# Mutations in a nanobody modelled against phosphoglycolate phosphatase

An aspartate sits midway along a highly charged helix of phosphoglycolate phosphatase from a Hydrogenedentes bacterium, where it pairs with both a lysine and an arginine of the starting nanobody. The site covers this helix and the loop that follows it. All structures and effects described here are computed predictions, and no binding has been measured.

Target sequence: MRLILFDIDGTLTATSDADKDCYDRAFLRAFGVPLPTTDWHAYKHVTDTGIIHEVVEPAWGRPVAISEIEAFESAFLDELMMAFETNPGGFTEVPGACALLSALQKMENVAIALATGGMRKTALFKLSKIGIDGEQLAGGFANDAISRADIARIAAQRTGVQASDIVYVGDGMWDLLTSRELGMRYVGITRESNADRLREAGATALLEDYSDPAAFYAALETAKVPTLP

Starting nanobody: QVQLQESGGGLVQAGGSLRLSCAASGYTSSIKYTGWYRQAPGKEREFVAAIMRDGLAGYADSVKGRFTISRDNAKNTVYLQMNSLKPEDTAVYYCAARLGSGDDTDYWGQGTQVTVSS

Structure prediction before any mutation:
Amino acid sequence: MRLILFDIDGTLTATSDADKDCYDRAFLRAFGVPLPTTDWHAYKHVTDTGIIHEVVEPAWGRPVAISEIEAFESAFLDELMMAFETNPGGFTEVPGACALLSALQKMENVAIALATGGMRKTALFKLSKIGIDGEQLAGGFANDAISRADIARIAAQRTGVQASDIVYVGDGMWDLLTSRELGMRYVGITRESNADRLREAGATALLEDYSDPAAFYAALETAKVPTLP
Amino acid sequence: QVQLQESGGGLVQAGGSLRLSCAASGYTSSIKYTGWYRQAPGKEREFVAAIMRDGLAGYADSVKGRFTISRDNAKNTVYLQMNSLKPEDTAVYYCAARLGSGDDTDYWGQGTQVTVSS
């Protein structure tokens, strides 16, 4: 049994800069403080809940309650819904993602799950706009844990399958580092211009998108746990 | 790009008021939000208030109810009205702006001193 964990943003969905703007607005609306930076590499955990705890708790001088995190999720969903009404064309898939997932779901010895640093409601909303019903998939979300490693473990556990072979598919350095931490094989989805950084960090299987399914299947076979040279 | 110039700082007695201004120039139409931060001697810089282009505003708990952030889009200027000032409000106040899509760098002004005497 092979298990494939998919990140969402930049891996299955091709979010526009409007998605980032929705996040900034929701964060200010929910917490009354702006994000310090949108350079995601600056945060210890590149997850919605990790960023919230890292930014908001010091600014407030107190812990953030679960109800306040849920209020952020609702505010972010509202912002995304309004952005979609204004510009539906900004909510696209990474080319070939929907067809690939459909093909993988038909395979007998393959299981798939979602593993994202995003909140559940907003992640599922974005997937629905590219024709993916994320409700039908096992998943791990920022609602479940602060660290990407814990989110990925929870996603794998929720599949209910015993997998001897786990592949993590993602687009960011944080996905690569999570794969390394968990001993999972890594497939990177990235533009050629960013590929060198991922290769230097130990990625061996990189694709720009899923428009050539045979290339993705070959990547599943050749992917390795990323290690530093 | 964007240049920010603060003004309106000074010395004021506790309980008094000041109004800070942040005038923006350059590619101001791309500013997503403008905010105020402050840094007291020996302390880390802290958030005070921010306002989006459409008027959505946020405040640090320590200033909520006493400070009001506002903007005049025609003048490309953001204001911080500071009422009921306390000695604890003494700091250098910095204006900062974040641009929209494609620019993750914050732009900062030079700062203006606010001193609240008892």

Residues are numbered sequentially along each chain, without an antibody numbering scheme. The central aspartate is target Asp24. Each step mutates the working design, the best nanobody so far, and is compared with it.

## Step 1: Gly58 to Ala

Mutating Gly58 to Ala in CDR2 increases predicted affinity. Glycine only grazes target Leu28 and Gly32, whereas the new methyl group rests against Leu28. Binder Tyr33 and Phe47 also gain contact with that leucine, while Tyr59 loses its backbone hydrogen bond to target Gly32. Better burial of Leu28 probably outweighs the loss. Ala58 is carried forward.

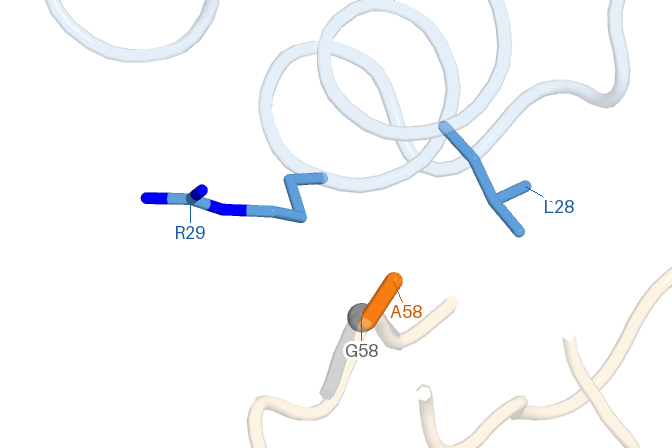
Gly58 to Ala near target Leu28 and Arg29, with the old binder laid onto the new pose; close-ups show the old side chain in gray, the new in orange and target residues in blue. Each close-up shows one of several predicted models, with close polar atoms joined by dashes; the text follows the consensus of the predictions, so the two can differ.

## Step 2: Gly102 to Ile

Gly102 to Ile, in CDR3, ranks far lower. Glycine brushes target Asp17 and Asp21, and isoleucine keeps only a marginal contact with Asp17. The contacts do not explain so large a loss, although the loop may need glycine's flexibility.

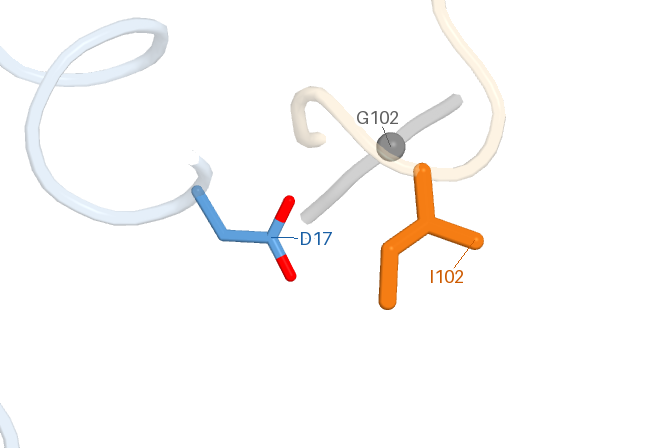
Gly102 to Ile beside target Asp17.

## Step 3: Met52 to Phe

Met52 to Phe, in CDR2, is predicted to be neutral. Both side chains lie against target Arg25, Leu28 and Arg29, where the leucine and the arginine stems offer a nonpolar surface. The ring appears to do the same job as methionine, which stays.

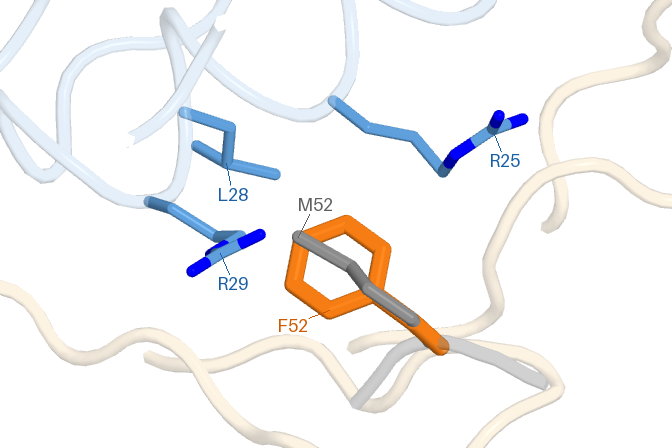
Met52 to Phe with target Arg25, Leu28 and Arg29.

## Step 4: Lys32 to Tyr

With Lys32 to Tyr in CDR1, predicted affinity is lower. Lysine forms salt bridges with target Asp21 and Asp24 and touches Arg25. Tyrosine contacts both aspartates and hydrogen bonds to Asp24, but the pose shifts, and binder Phe47 leaves target Leu28 and Gly32. The rigid ring may fit only by displacing the nanobody.

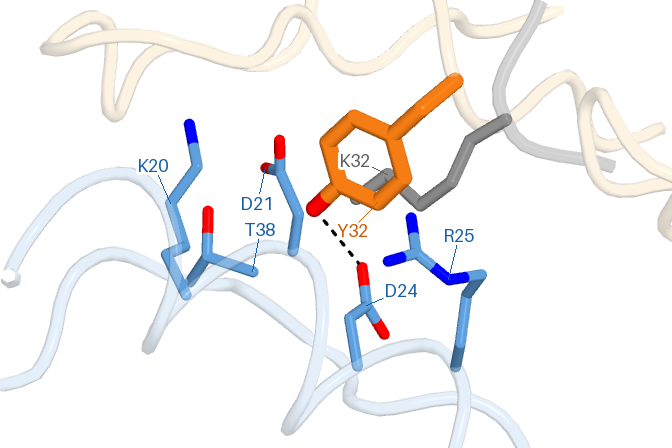
Lys32 to Tyr among target Lys20, Asp21, Asp24, Arg25 and Thr38.

## Step 5: Leu56 to Arg

Leu56 to Arg, in CDR2, is predicted to be strongly deleterious. Leucine leans on target Arg29, and the variant cannot be placed reliably on the target. Repulsion between the arginines is a plausible cause.

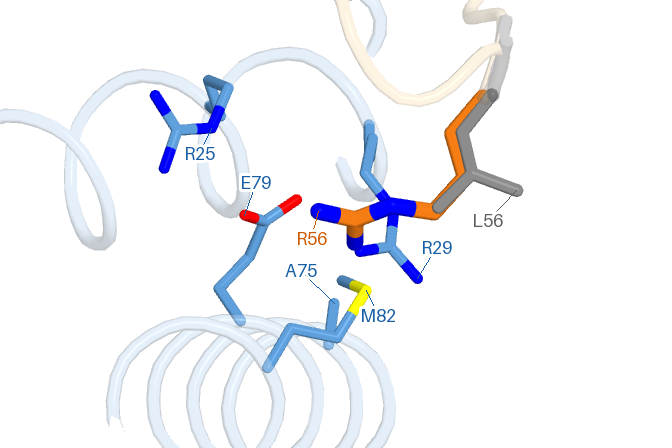
Leu56 to Arg, with the variant laid onto the earlier pose, near target Arg25, Arg29 and Glu79.

## Step 6: Tyr33 to Lys

Changing Tyr33 to Lys in CDR1 gives a large predicted loss. Tyrosine covers target Leu28, whereas lysine forms a salt bridge with Asp24. The pose moves, and neighbouring binder Lys32 loses its own bridge to Asp24. The mutation thus appears to trade one ion pair for another while giving up nonpolar contact.

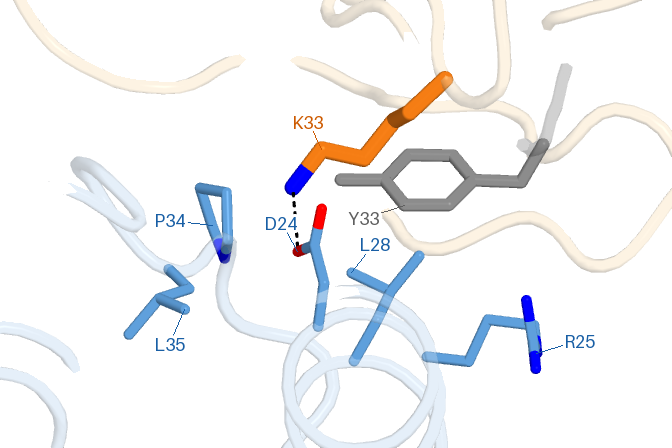
Tyr33 to Lys with target Asp24, Leu28 and Pro34.

## Step 7: Tyr33 to Gly

Tyr33 to Gly ranks far below the working design. Glycine makes no consistent target contact, the pose shifts, and binder Phe47 also comes away from target Leu28. A new salt bridge from binder Asp104 to target Lys20 does not compensate. Both substitutions at position 33 suggest that the ring helps seat the nanobody on Leu28.

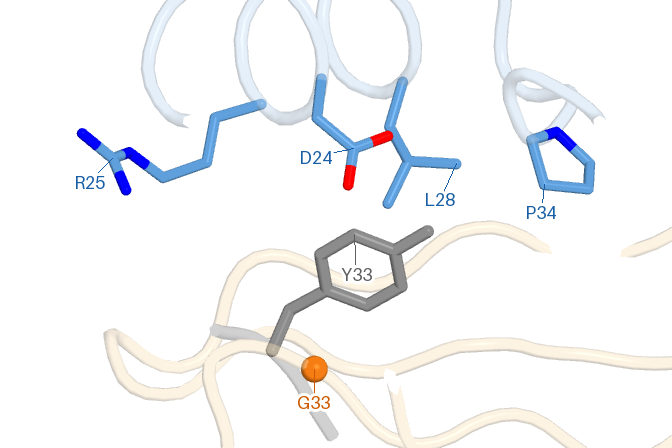
Tyr33 to Gly with target Asp24, Leu28 and Pro34.

## Step 8: Met52 to Trp

Predicted affinity decreases sharply with Met52 to Trp. Methionine fits against target Arg25, Leu28 and Arg29, but the tryptophan variant has no dependable binding mode. Since phenylalanine is tolerated, the larger indole probably exceeds the available space.

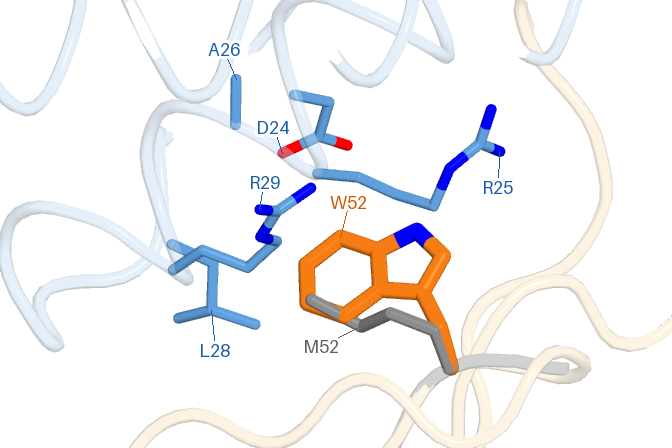
Met52 to Trp, with the variant laid onto the earlier pose, near target Arg25, Leu28 and Arg29.

## Step 9: Ser101 to Tyr

Ser101 to Tyr, in CDR3, ranks much lower. The serine backbone hydrogen bonds to target Asp21, while the variant's position on the target is uncertain. Tyrosine could in principle keep that bond, so its long side chain may be hard to accommodate.

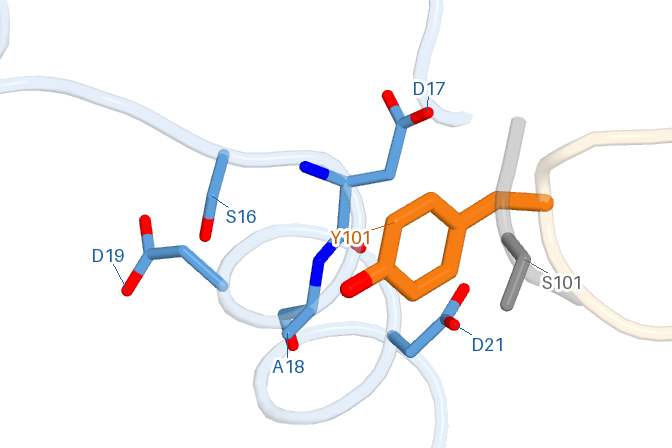
Ser101 to Tyr, with the variant laid onto the earlier pose, near target Asp17 and Asp21.

## Step 10: Asp54 to Lys

The CDR2 mutation Asp54 to Lys brings a large predicted loss. Aspartate lies near the like-charged target Glu79, so a charge reversal might seem helpful, yet no reliable complex emerges. Asp54 pairs with target Arg25 in the starting design, which suggests that the nearby arginines matter more than the glutamate.

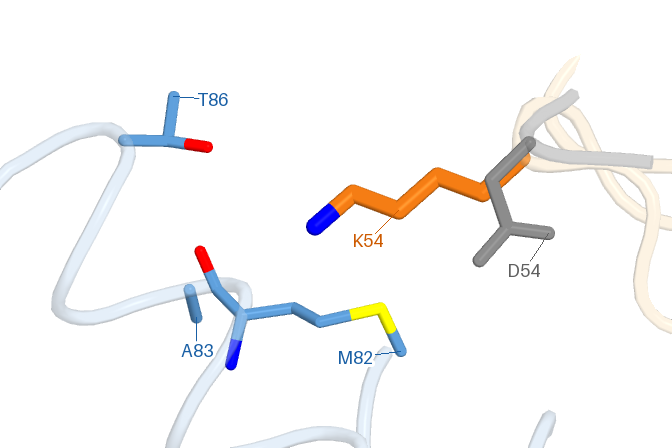
Asp54 to Lys, with the variant laid onto the earlier pose, near target Met82, Ala83 and Thr86.

## Step 11: Arg98 to Tyr

Arg98 to Tyr, in CDR3, is predicted to be highly deleterious. Arginine links the helix and loop of the site through a salt bridge to target Asp24 and a hydrogen bond to the Leu35 backbone. Tyrosine lacks the charge and the multiple donors, which may be why the variant finds no convincing pose.

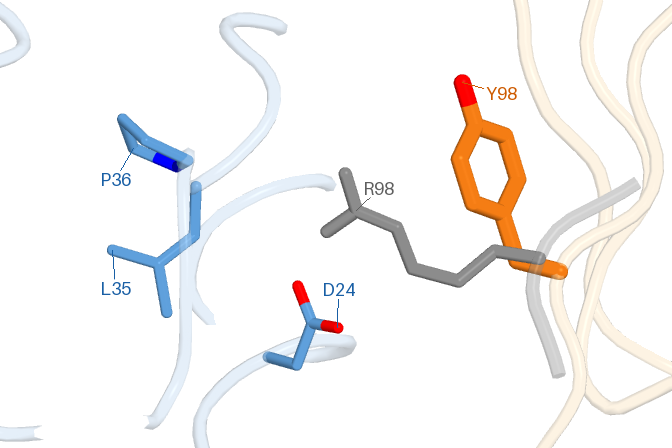
Arg98 to Tyr, with the variant laid onto the earlier pose, near target Asp24, Leu35 and Pro36.

## Step 12: Arg98 to Lys

For Arg98 to Lys, predicted affinity is much lower. Lysine keeps the positive charge but holds neither target Asp24 nor Leu35 steadily, and binder Asp104 loses its grip on target Thr38. Charge alone seems insufficient: the position probably needs the reach and flat, branched tip of arginine.

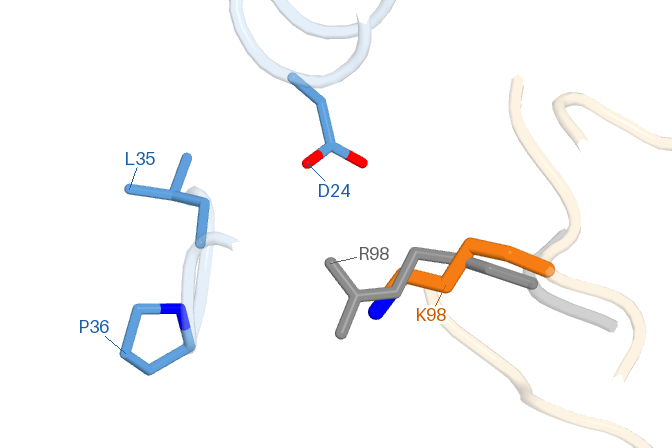
Arg98 to Lys with target Asp24, Leu35 and Pro36.

## Step 13: Lys32 to Leu

Lys32 to Leu produces a predicted gain. Leucine gives up the salt bridges to target Asp21 and Asp24 but still lies against both residues. Binder Tyr33 now hydrogen bonds to Asp24 and touches Pro34, although Phe47 loses contact with target Leu28 and Gly32.

Exposed salt bridges often contribute little, because charged groups must shed water to form them. The tyrosine in step 4 also removes the charge, so the difference probably lies in shape, with the compact leucine letting Tyr33 engage Asp24. Leu32 joins the working design.

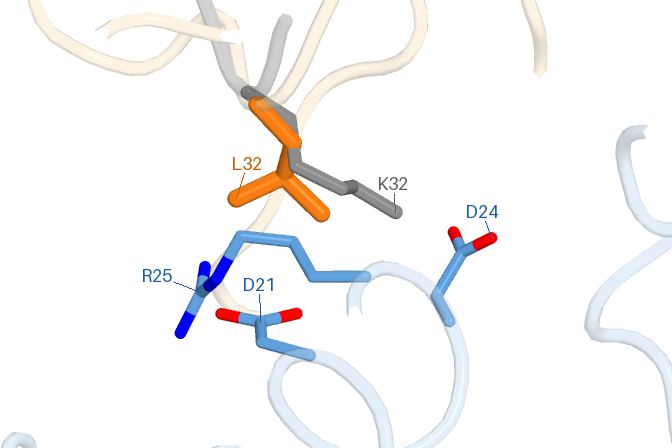
Lys32 to Leu with target Asp21, Asp24 and Arg25.

## Step 14: Leu56 to Phe

Leu56 to Phe ranks higher. Both residues contact target Arg29, so the contacts alone do not explain the gain. An aromatic face can stack on arginine and attract its charge, which would also fit the opposite result for a positive side chain in step 5. Phe56 is retained.

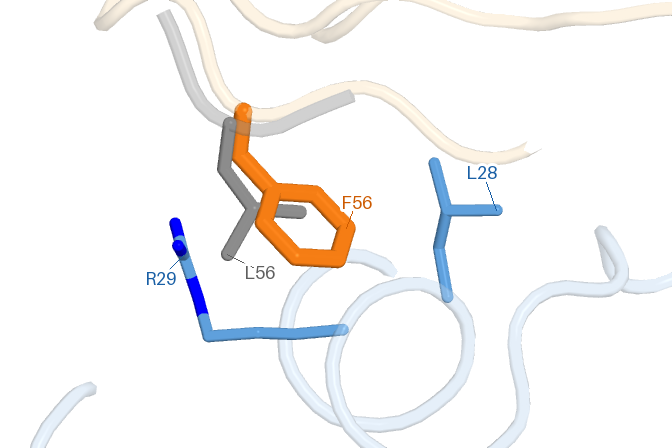
Leu56 to Phe with target Leu28 and Arg29.

## Step 15: Met52 to Trp

Met52 to Trp, now alongside Leu32 and Phe56, greatly decreases predicted affinity. Methionine still nestles against target Arg25, Leu28 and Arg29, and the variant again lacks a trustworthy pose. The apparent size limit persists in the new background.

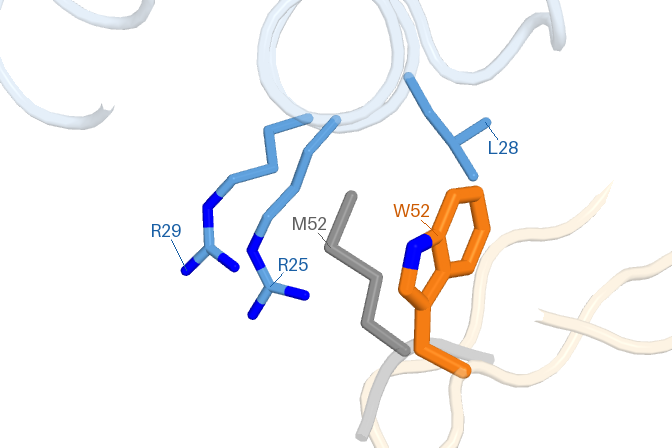
Met52 to Trp with target Arg25, Leu28 and Arg29.

## Step 16: Ser101 to His

Ser101 to His leaves predicted affinity essentially unchanged. The backbone hydrogen bond to target Asp21 survives, and the imidazole adds no clear contact. A small ring is evidently tolerated where tyrosine, in an earlier background, is not. Serine stays.

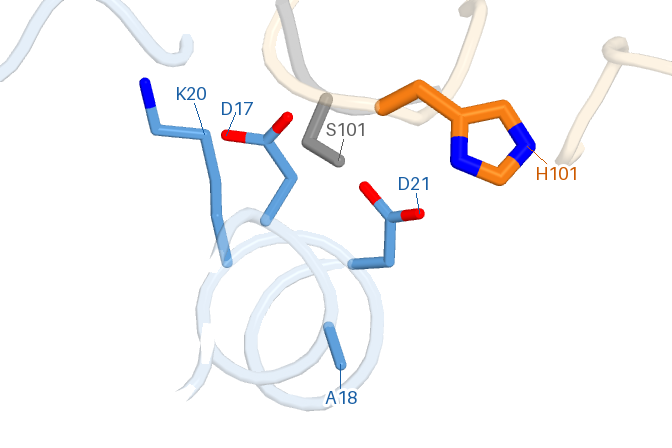
Ser101 to His near target Asp17, Lys20 and Asp21.

## Step 17: Leu32 to Pro

Leu32 to Pro ranks far lower. Proline loses leucine's hold on target Asp21 and Asp24, and binder Tyr33 loses its hydrogen bond to Asp24. Its short, constrained ring probably cannot reach the helix and may distort CDR1.

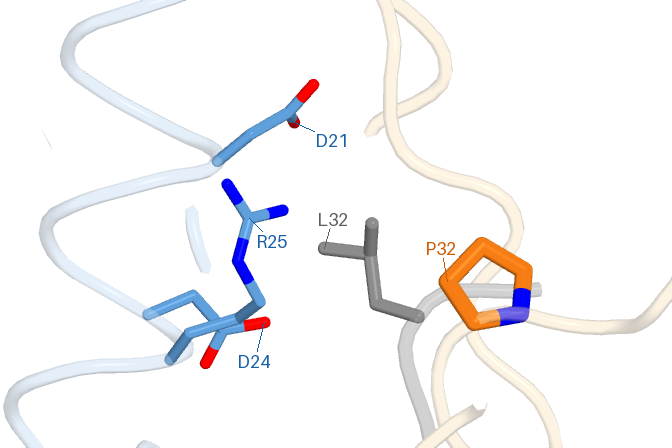
Leu32 to Pro with target Asp21, Asp24 and Arg25.

## Final design

The best design combines Gly58 to Ala, Lys32 to Leu and Leu56 to Phe. It ranks far higher than the starting nanobody, and its interface is predicted with confidence.

Final nanobody: QVQLQESGGGLVQAGGSLRLSCAASGYTSSILYTGWYRQAPGKEREFVAAIMRDGFAAYADSVKGRFTISRDNAKNTVYLQMNSLKPEDTAVYYCAARLGSGDDTDYWGQGTQVTVSS

In this model, binder Asp54 pairs with target Arg29, and Ala58 rests on Gly32. Target Leu28 is covered by binder Tyr33, Ala50 and Met52, and target Pro34 by Tyr33 and the framework residues Tyr37 and Phe47. Binder Asp104 bonds with target Lys20 and Thr38.

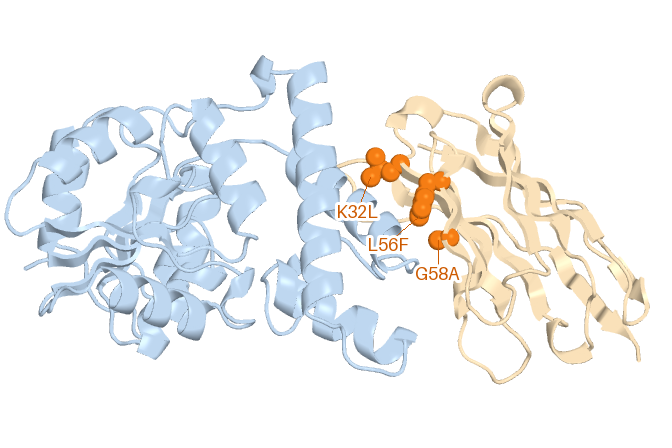
The final complex, with the target in pale blue, the binder in pale orange and side chains that differ from the start as orange spheres.

## What this target wants from a binder

The predictions favor polar anchoring at target Asp24 next to nonpolar cover of Leu28 and Pro34. Binder Arg98 ties Asp24 to the loop backbone, and Tyr33 spans the polar and nonpolar patches; neither tolerates the replacements tried. At binder position 32, leucine is preferred to lysine despite its acidic neighbours.

Facing target Arg25, Leu28 and Arg29, the models favor methionine or phenylalanine at binder position 52, aspartate at 54 and phenylalanine at 56, with alanine over glycine at 58. In CDR3, they accept serine or histidine at 101 and prefer glycine to isoleucine at 102.

The predictions argue against positive charge at binder positions 54 and 56, tryptophan at 52, tyrosine at 32 or 101, and proline at 32.